# Reshaping a minibinder against adenylate kinase

The target is bacterial adenylate kinase.

Target sequence: MLYLIGGSSRSGKTTTAKRMLAETKIPYFSLDYLMMGIANGVPEMDINPTDGDFKNGQRLWKIINPLMTAMVENKIDYIIEGVQLIPSHVSQFEQYYLGNVKTCFIGIAEINIENNIDKMKFHSSMTENDGLRNLDHFQIKSELERIKTDSIRIKEECQKYNLQYFESSLNFNETIETIIAYLT

Starting binder: MKINEEKLEQALAKLEEALLPPFKAQIKRQSSSSGSSSSEQAIKQFKQLLKMLRKILKKFLKKMSQ

All structures and binding changes described here are computed predictions, not experimental observations.

## 1. Gln45Lys

Problem: Gln45, in the binder's second helix, rests against target Pro27. What does Gln45Lys do?

Solution: It is expected to enhance affinity, and this variant becomes the reference, the design that later variants build on and are compared with. Lysine keeps the Pro27 contact, reaches target Tyr78 and hydrogen-bonds to the backbone of target Asp77. Its longer reach probably helps.

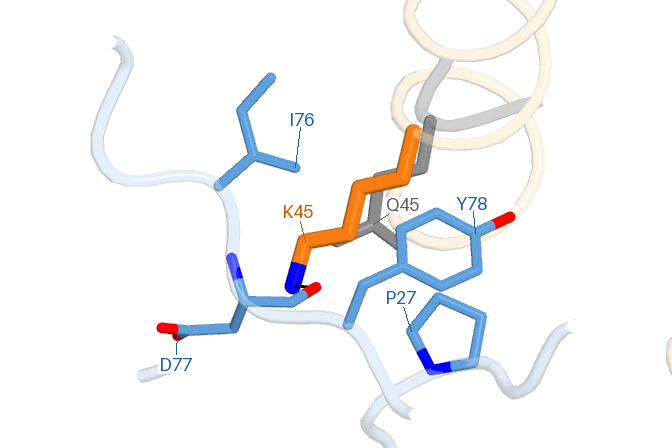
Gln45Lys, with the old side chain in gray, the new in orange, and target Pro27, Ile76, Asp77 and Tyr78 in blue. In every panel, a dashed line is a polar contact in that particular model; a bond that most other predictions lack is treated as absent in the text.

## 2. Gln26Leu

Problem: Gln26, in the binder's first helix, touches target Leu21 and Tyr28 and hydrogen-bonds to the latter's backbone. How does Gln26Leu fare?

Solution: The variant is far less likely to bind, by the model, and has no reliable placement on the target. Leucine's side chain cannot form that hydrogen bond, a plausible cause.

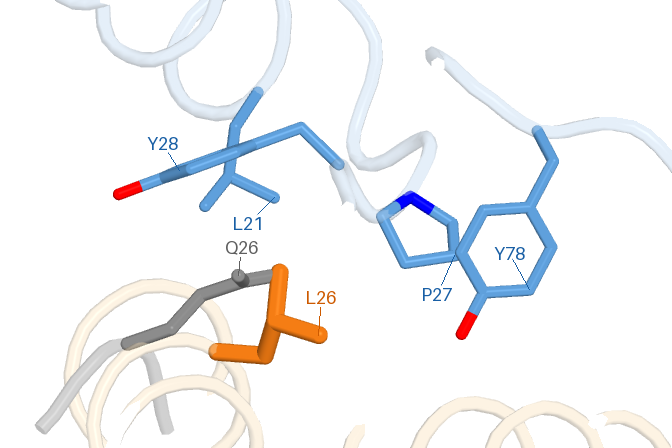
Gln26Leu with target Leu21, Pro27, Tyr28 and Tyr78.

## 3. Phe46Leu

Problem: Binder Phe46, in helix 2, only grazes target Tyr78. What follows from Phe46Leu?

Solution: The replacement is expected to reduce affinity, so the reference stays. Leucine grazes the same tyrosine, and binder Gln30 gains contact with target Leu21. These contacts do not explain the loss.

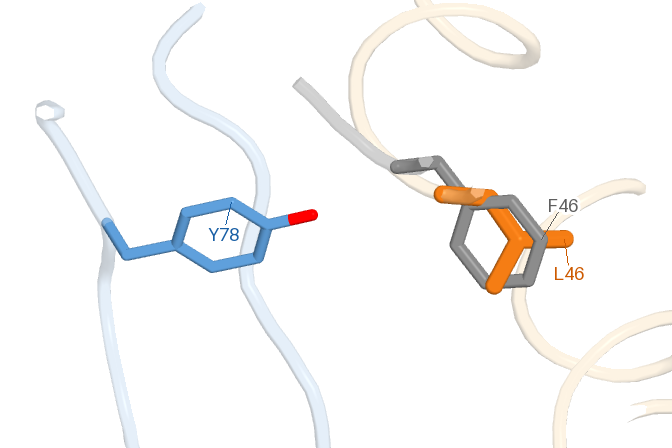
Phe46Leu beside target Tyr78.

## 4. Leu15Lys, Leu19Phe and Phe60Tyr

Problem: Binder Leu15 lies on target Gly37 and Ile38, Leu19 on target Phe29 and Tyr33, and Phe60 on target Val42 and Met45. What if Leu15Lys, Leu19Phe and Phe60Tyr are combined?

Solution: Binding becomes much less likely, by the model. The binder shifts: Lys15 pairs with target Glu44, Phe19 moves to target Gly37, and Tyr60 meets target Met45 and Lys62. Binder Lys7 loses its own salt bridge to Glu44. Putting a charge on a nonpolar patch may drive the shift, though no replacement is tested alone.

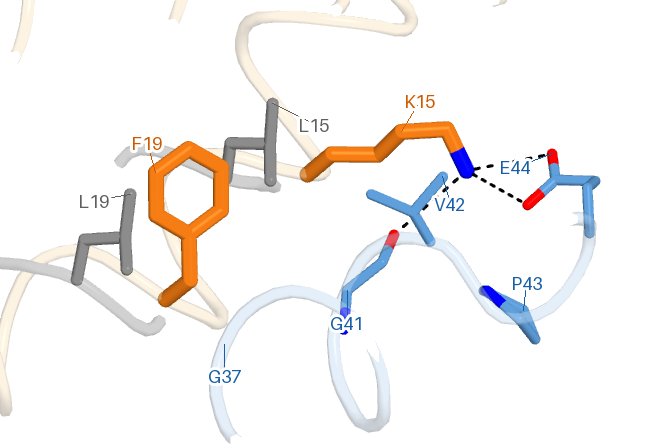
Leu15Lys and Leu19Phe near target Gly37, Gly41 and Glu44, with the old binder overlaid on the new pose.

## 5. Gln26Ile

Problem: Binder Gln26 lies against target Leu21 and bonds to the backbone of target Tyr28. What happens with Gln26Ile?

Solution: A large reduction in affinity is expected. Isoleucine merely brushes target Tyr28 and Tyr33. Two nonpolar replacements have now fared badly here, suggesting that this target strand needs a hydrogen-bonding partner.

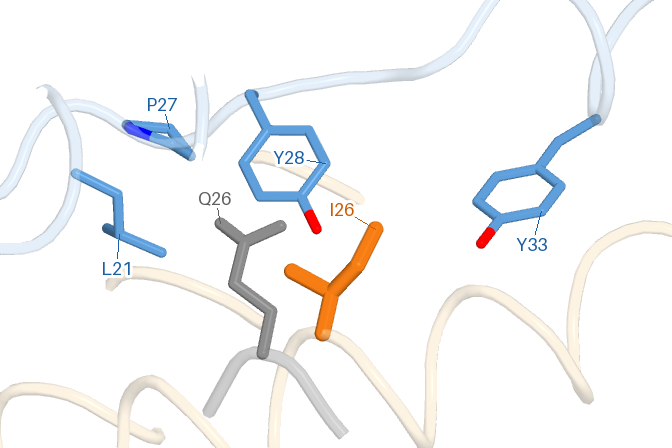
Gln26Ile with target Leu21, Pro27, Tyr28 and Tyr33.

## 6. Leu19Asn, Leu49Gln and Met52Trp

Problem: Binder Leu19 and Leu49 share target Phe29, while binder Met52 covers target Leu67, Ala70, Met71 and Ile76. How do Leu19Asn, Leu49Gln and Met52Trp fare together?

Solution: By the model, the variant is far less likely to bind, and its position is uncertain. Two polar amides on a greasy surface could be responsible, as could the bulky tryptophan.

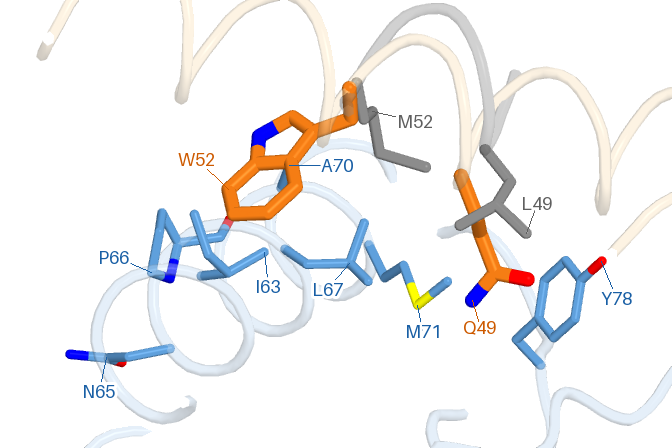
Met52Trp and Leu49Gln, overlaid on the earlier design's pose, near target Leu67, Ala70, Met71 and Tyr78.

## 7. Leu19Phe, Gln30Arg, Ala42Val and Leu53Phe

Problem: Binder Leu19 contacts target Phe29 and Tyr33, and Leu53 contacts target Leu34 and Leu67. Binder Gln30 skims target Leu21 and Lys25, and Ala42 skims target Pro27. What comes of Leu19Phe, Gln30Arg, Ala42Val and Leu53Phe?

Solution: The set is expected to reduce affinity sharply, and no dependable complex emerges. The rings may overfill spaces that suit leucine, but the four effects cannot be separated.

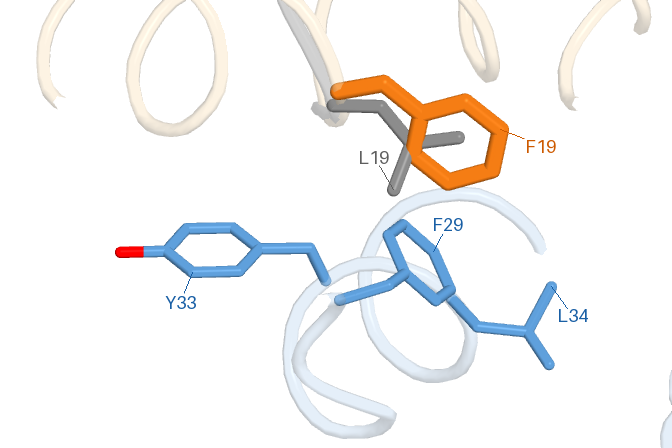
Leu19Phe with target Phe29, Tyr33 and Leu34.

## 8. Phe46Met

Problem: Binder Phe46 makes only glancing contact with target Tyr78. What does the flexible side chain of Phe46Met bring?

Solution: The model rates binding as much less likely. Methionine brushes target Pro27 and Tyr78. Binder Lys45 loses target Tyr78, and binder Leu49 trades target Leu67 for Met71. The damage may be indirect, although binder Gln30 gains contacts and the cause remains unclear.

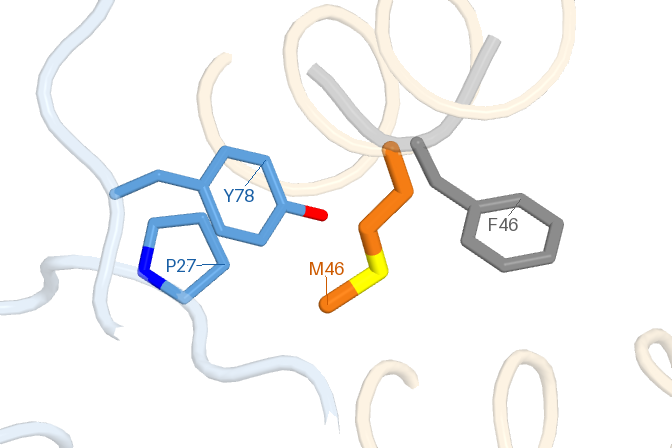
Phe46Met beside target Pro27 and Tyr78.

## 9. Leu53Tyr

Problem: Binder Leu53, in helix 2, sits against Leu34 and Leu67 on the target's helices. How does Leu53Tyr change things?

Solution: Affinity is expected to fall steeply, and the binder cannot be placed with confidence. A rigid ring with a polar tip probably fits poorly against these two leucines.

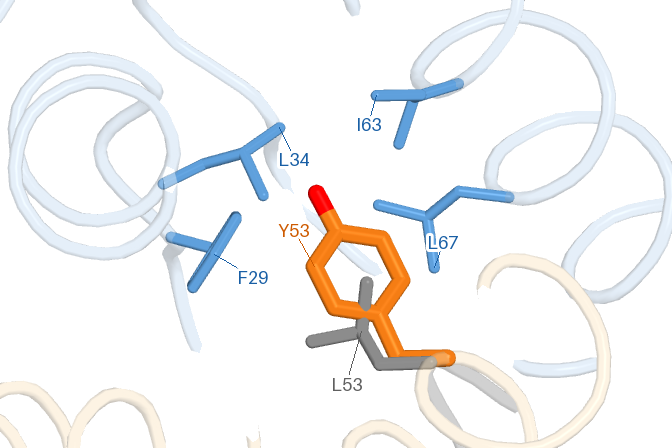
Leu53Tyr with target Phe29, Leu34, Ile63 and Leu67.

## 10. Lys7His, Arg29Asp and Phe46Ile

Problem: Binder Lys7 forms a salt bridge with target Glu44, Arg29 sits near the similarly charged target Lys18, and Phe46 grazes target Tyr78. What do Lys7His, Arg29Asp and Phe46Ile do?

Solution: They make binding far less likely, by the model. His7 hydrogen-bonds to target Glu44, while Asp29 and Ile46 hardly reach the target. Losing the salt bridge or changing position 46 may outweigh any relief from charge repulsion.

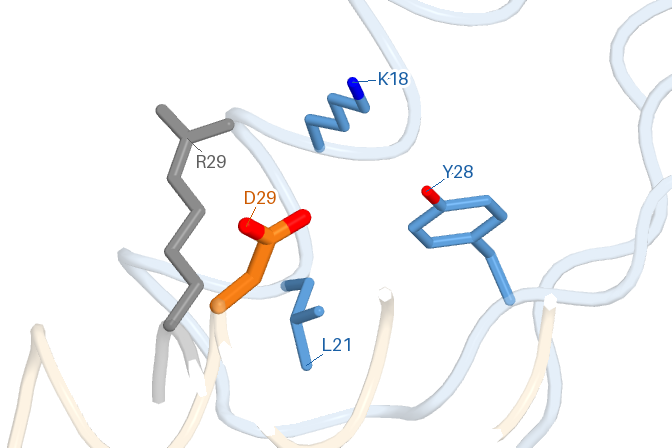
Arg29Asp with target Lys18, Leu21 and Tyr28.

## 11. Gln30Val, Ala42Val and Phe46Gln

Problem: Binder Gln30 lightly touches target Leu21 and Lys25, as Ala42 does target Pro27 and Phe46 does target Tyr78. What about Gln30Val, Ala42Val and Phe46Gln?

Solution: Together they are expected to enhance affinity, and all three enter the reference. Val30 settles against target Leu21 and Lys25, and binder Ser34 hydrogen-bonds to that lysine. Binder Val42 and Gln46 remain peripheral. Closer nonpolar packing at position 30 is one possible reason, though it is not isolated.

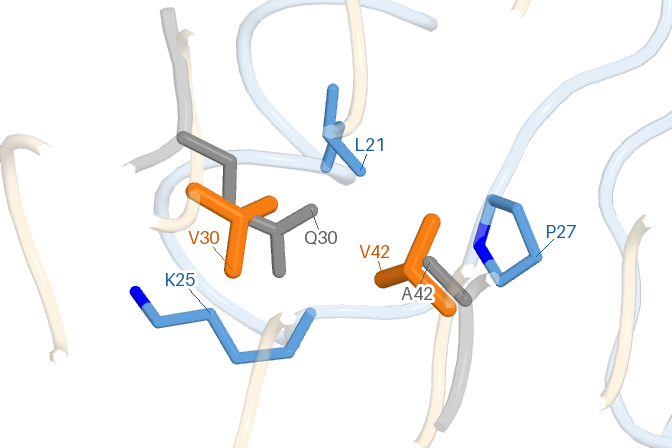
Gln30Val and Ala42Val with target Leu21, Lys25 and Pro27.

## 12. Pro22His, Ser33Ile, Ser38Glu and Phe60Leu

Problem: Binder Pro22 rests on target Tyr33, and Phe60 now on target Met45 and Lys62. Binder Ser38 contacts target Lys25, which Ser33 only skims. How do Pro22His, Ser33Ile, Ser38Glu and Phe60Leu fare?

Solution: This variant is more likely to bind, by the model, and becomes the reference. His22 hydrogen-bonds to the backbone of target Tyr28 and Ser30 and nestles against Phe29 and Tyr33. Ile33 reaches target Ala22, Glu38 stays on target Lys25, and Leu60 keeps target Lys62. The new bonds to the strand plausibly contribute, but the gain belongs to the whole set.

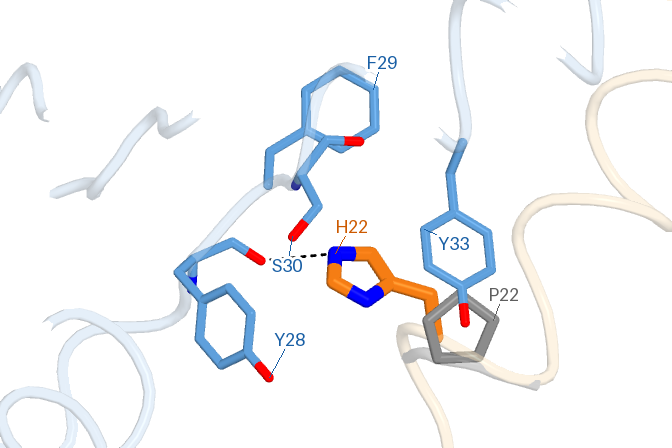
Pro22His with target Tyr28, Phe29, Ser30 and Tyr33.

## 13. His22Trp

Problem: Binder His22 bonds to the target backbone at Tyr28 and Ser30. What does the larger ring of His22Trp do?

Solution: It is expected to reduce affinity, so histidine stays. Tryptophan retains only target Tyr33 and makes neither hydrogen bond, supporting the idea that polar fit matters more here than size.

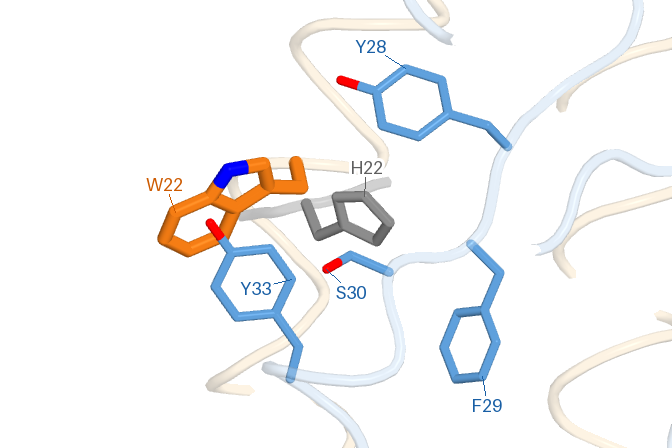
His22Trp with target Tyr28, Phe29, Ser30 and Tyr33.

## 14. Ala11Pro, Leu15Val and Lys45Glu

Problem: Binder Ala11 brushes target Gly41 and Val42, Leu15 covers target Gly37 and Ile38, and Lys45 now forms a salt bridge with target Asp77. What results from Ala11Pro, Leu15Val and Lys45Glu?

Solution: Expected affinity is about unchanged, and the reference stands. Pro11 remains marginal, Val15 keeps target Ile38, and Glu45 loses the bridge but still lies on target Pro27 and Tyr78. That salt bridge seems dispensable in this combination.

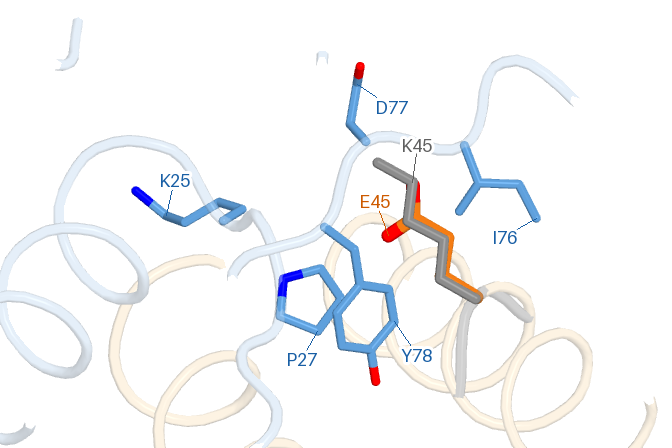
Lys45Glu near target Pro27, Ile76, Asp77 and Tyr78.

## 15. Ala11Met, Leu49Gln, Leu53Lys and Leu61Phe

Problem: Binder Leu49 contacts target Phe29, Met71 and Tyr78, and Leu53 contacts target Leu34. Binder Leu61 lies on target Met45 and Val42, the latter grazed by Ala11. What happens with Ala11Met, Leu49Gln, Leu53Lys and Leu61Phe?

Solution: The variant is less likely to bind, by the model. Met11 and Phe61 both touch target Val42. Gln49 hydrogen-bonds to the backbone of target Asp77, and Lys53 to target Tyr78. These bonds may not repay the nonpolar packing that the two leucines provided.

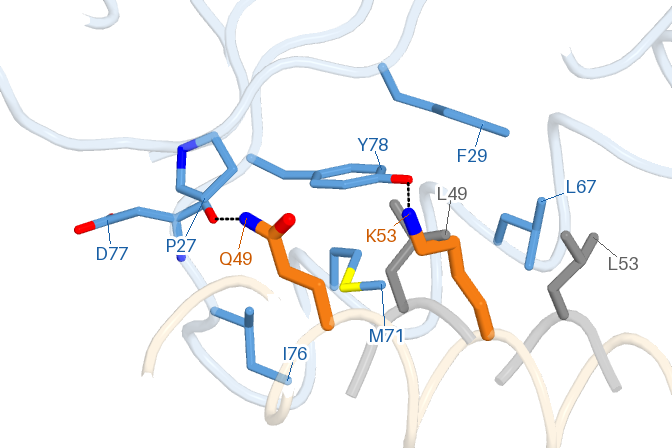
Leu49Gln and Leu53Lys near target Phe29, Leu67, Met71, Asp77 and Tyr78.

## 16. Val42Ile, Leu49Val and Leu60Ile

Problem: In helix 2, binder Val42 skims target Lys25 and Pro27, Leu49 meets target Phe29, Met71 and Tyr78, and Leu60 meets target Lys62. How do Val42Ile, Leu49Val and Leu60Ile compare?

Solution: By the model, binding is about as likely as before, and none is kept. Ile42 settles on target Pro27, Val49 gives up target Met71, and Ile60 adds target Ile63. Small gains and losses among similar side chains may cancel.

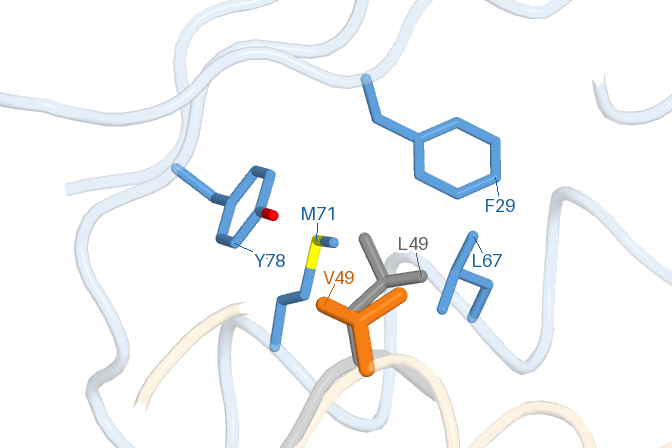
Leu49Val with target Phe29, Leu67, Met71 and Tyr78.

## 17. Leu15Lys, Leu49Lys and Leu61Ile

Problem: Binder Leu15 covers target Gly37 and Ile38, Leu49 the patch around target Phe29, and Leu61 target Val42 and Met45. What do Leu15Lys, Leu49Lys and Leu61Ile bring?

Solution: They are expected to reduce affinity greatly, leaving no trustworthy binding geometry. The cost of burying two charges against nonpolar surfaces is a likely explanation.

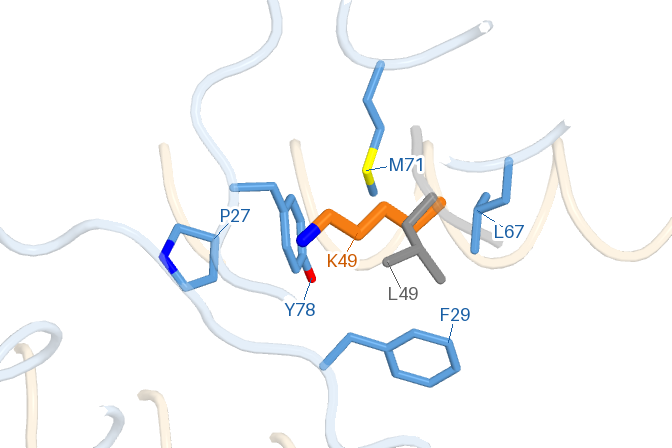
Leu49Lys, overlaid on the earlier design's pose, near target Phe29, Leu67, Met71 and Tyr78.

## 18. Met52Glu

Problem: Binder Met52 now lies against target Ala70, Asn74 and Ile76. What is the effect of Met52Glu?

Solution: Predicted affinity holds roughly steady, and the reference is retained. Glutamate keeps only target Ala70, while binder Phe23 gains target Phe29. Position 52 may be exposed enough to leave a charge in water.

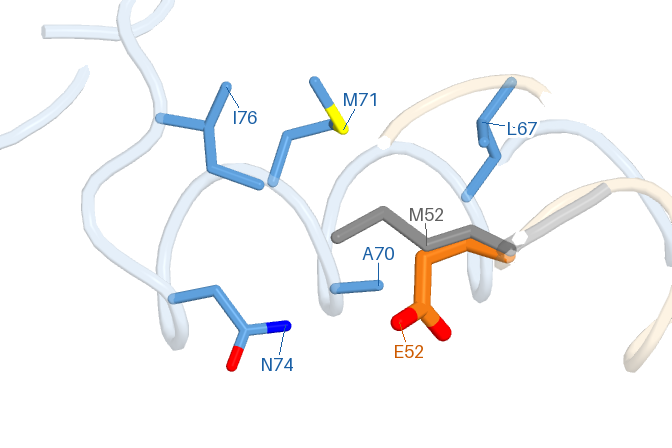
Met52Glu near target Ala70, Asn74 and Ile76.

## What this target wants

The best design is variant 12, which by the model is far more likely to bind than the start. It carries Pro22His, Gln30Val, Ser33Ile, Ser38Glu, Ala42Val, Gln45Lys, Phe46Gln and Phe60Leu.

Final binder: MKINEEKLEQALAKLEEALLPHFKAQIKRVSSISGSSESEQVIKKQKQLLKMLRKILKKLLKKMSQ

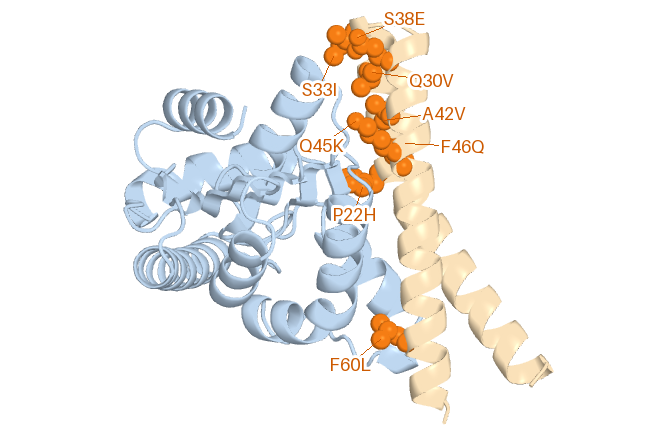
The final complex, with the target in pale blue, the binder in pale orange and side chains that differ from the start as orange spheres.

The predictions favor polar side chains that bond to the target's backbone at Tyr28 and Ser30, namely binder His22 and Gln26. Nearby, they favor a set that includes binder Val30 and Ile33 against target Leu21 and Ala22. Lysine is preferred to glutamine at binder position 45, perhaps more for its contact with target Tyr78 than for its charge.

They also favor medium-sized aliphatic residues at binder positions 15, 19, 49 and 53, covering target Phe29, Tyr33, Leu34, Ile38 and Met71. Binder Ile56, Leu57 and Leu61 extend this nonpolar face, while position 52 tolerates glutamate.

The predictions argue against leucine or isoleucine at binder position 26, tryptophan at 22 and aromatic rings at 53. They also disfavor polar or charged residues in place of the four central leucines, though that evidence comes from combined replacements. Binder position 46 calls for care: it scarcely meets the target, yet replacing its phenylalanine with leucine or methionine is expected to reduce affinity.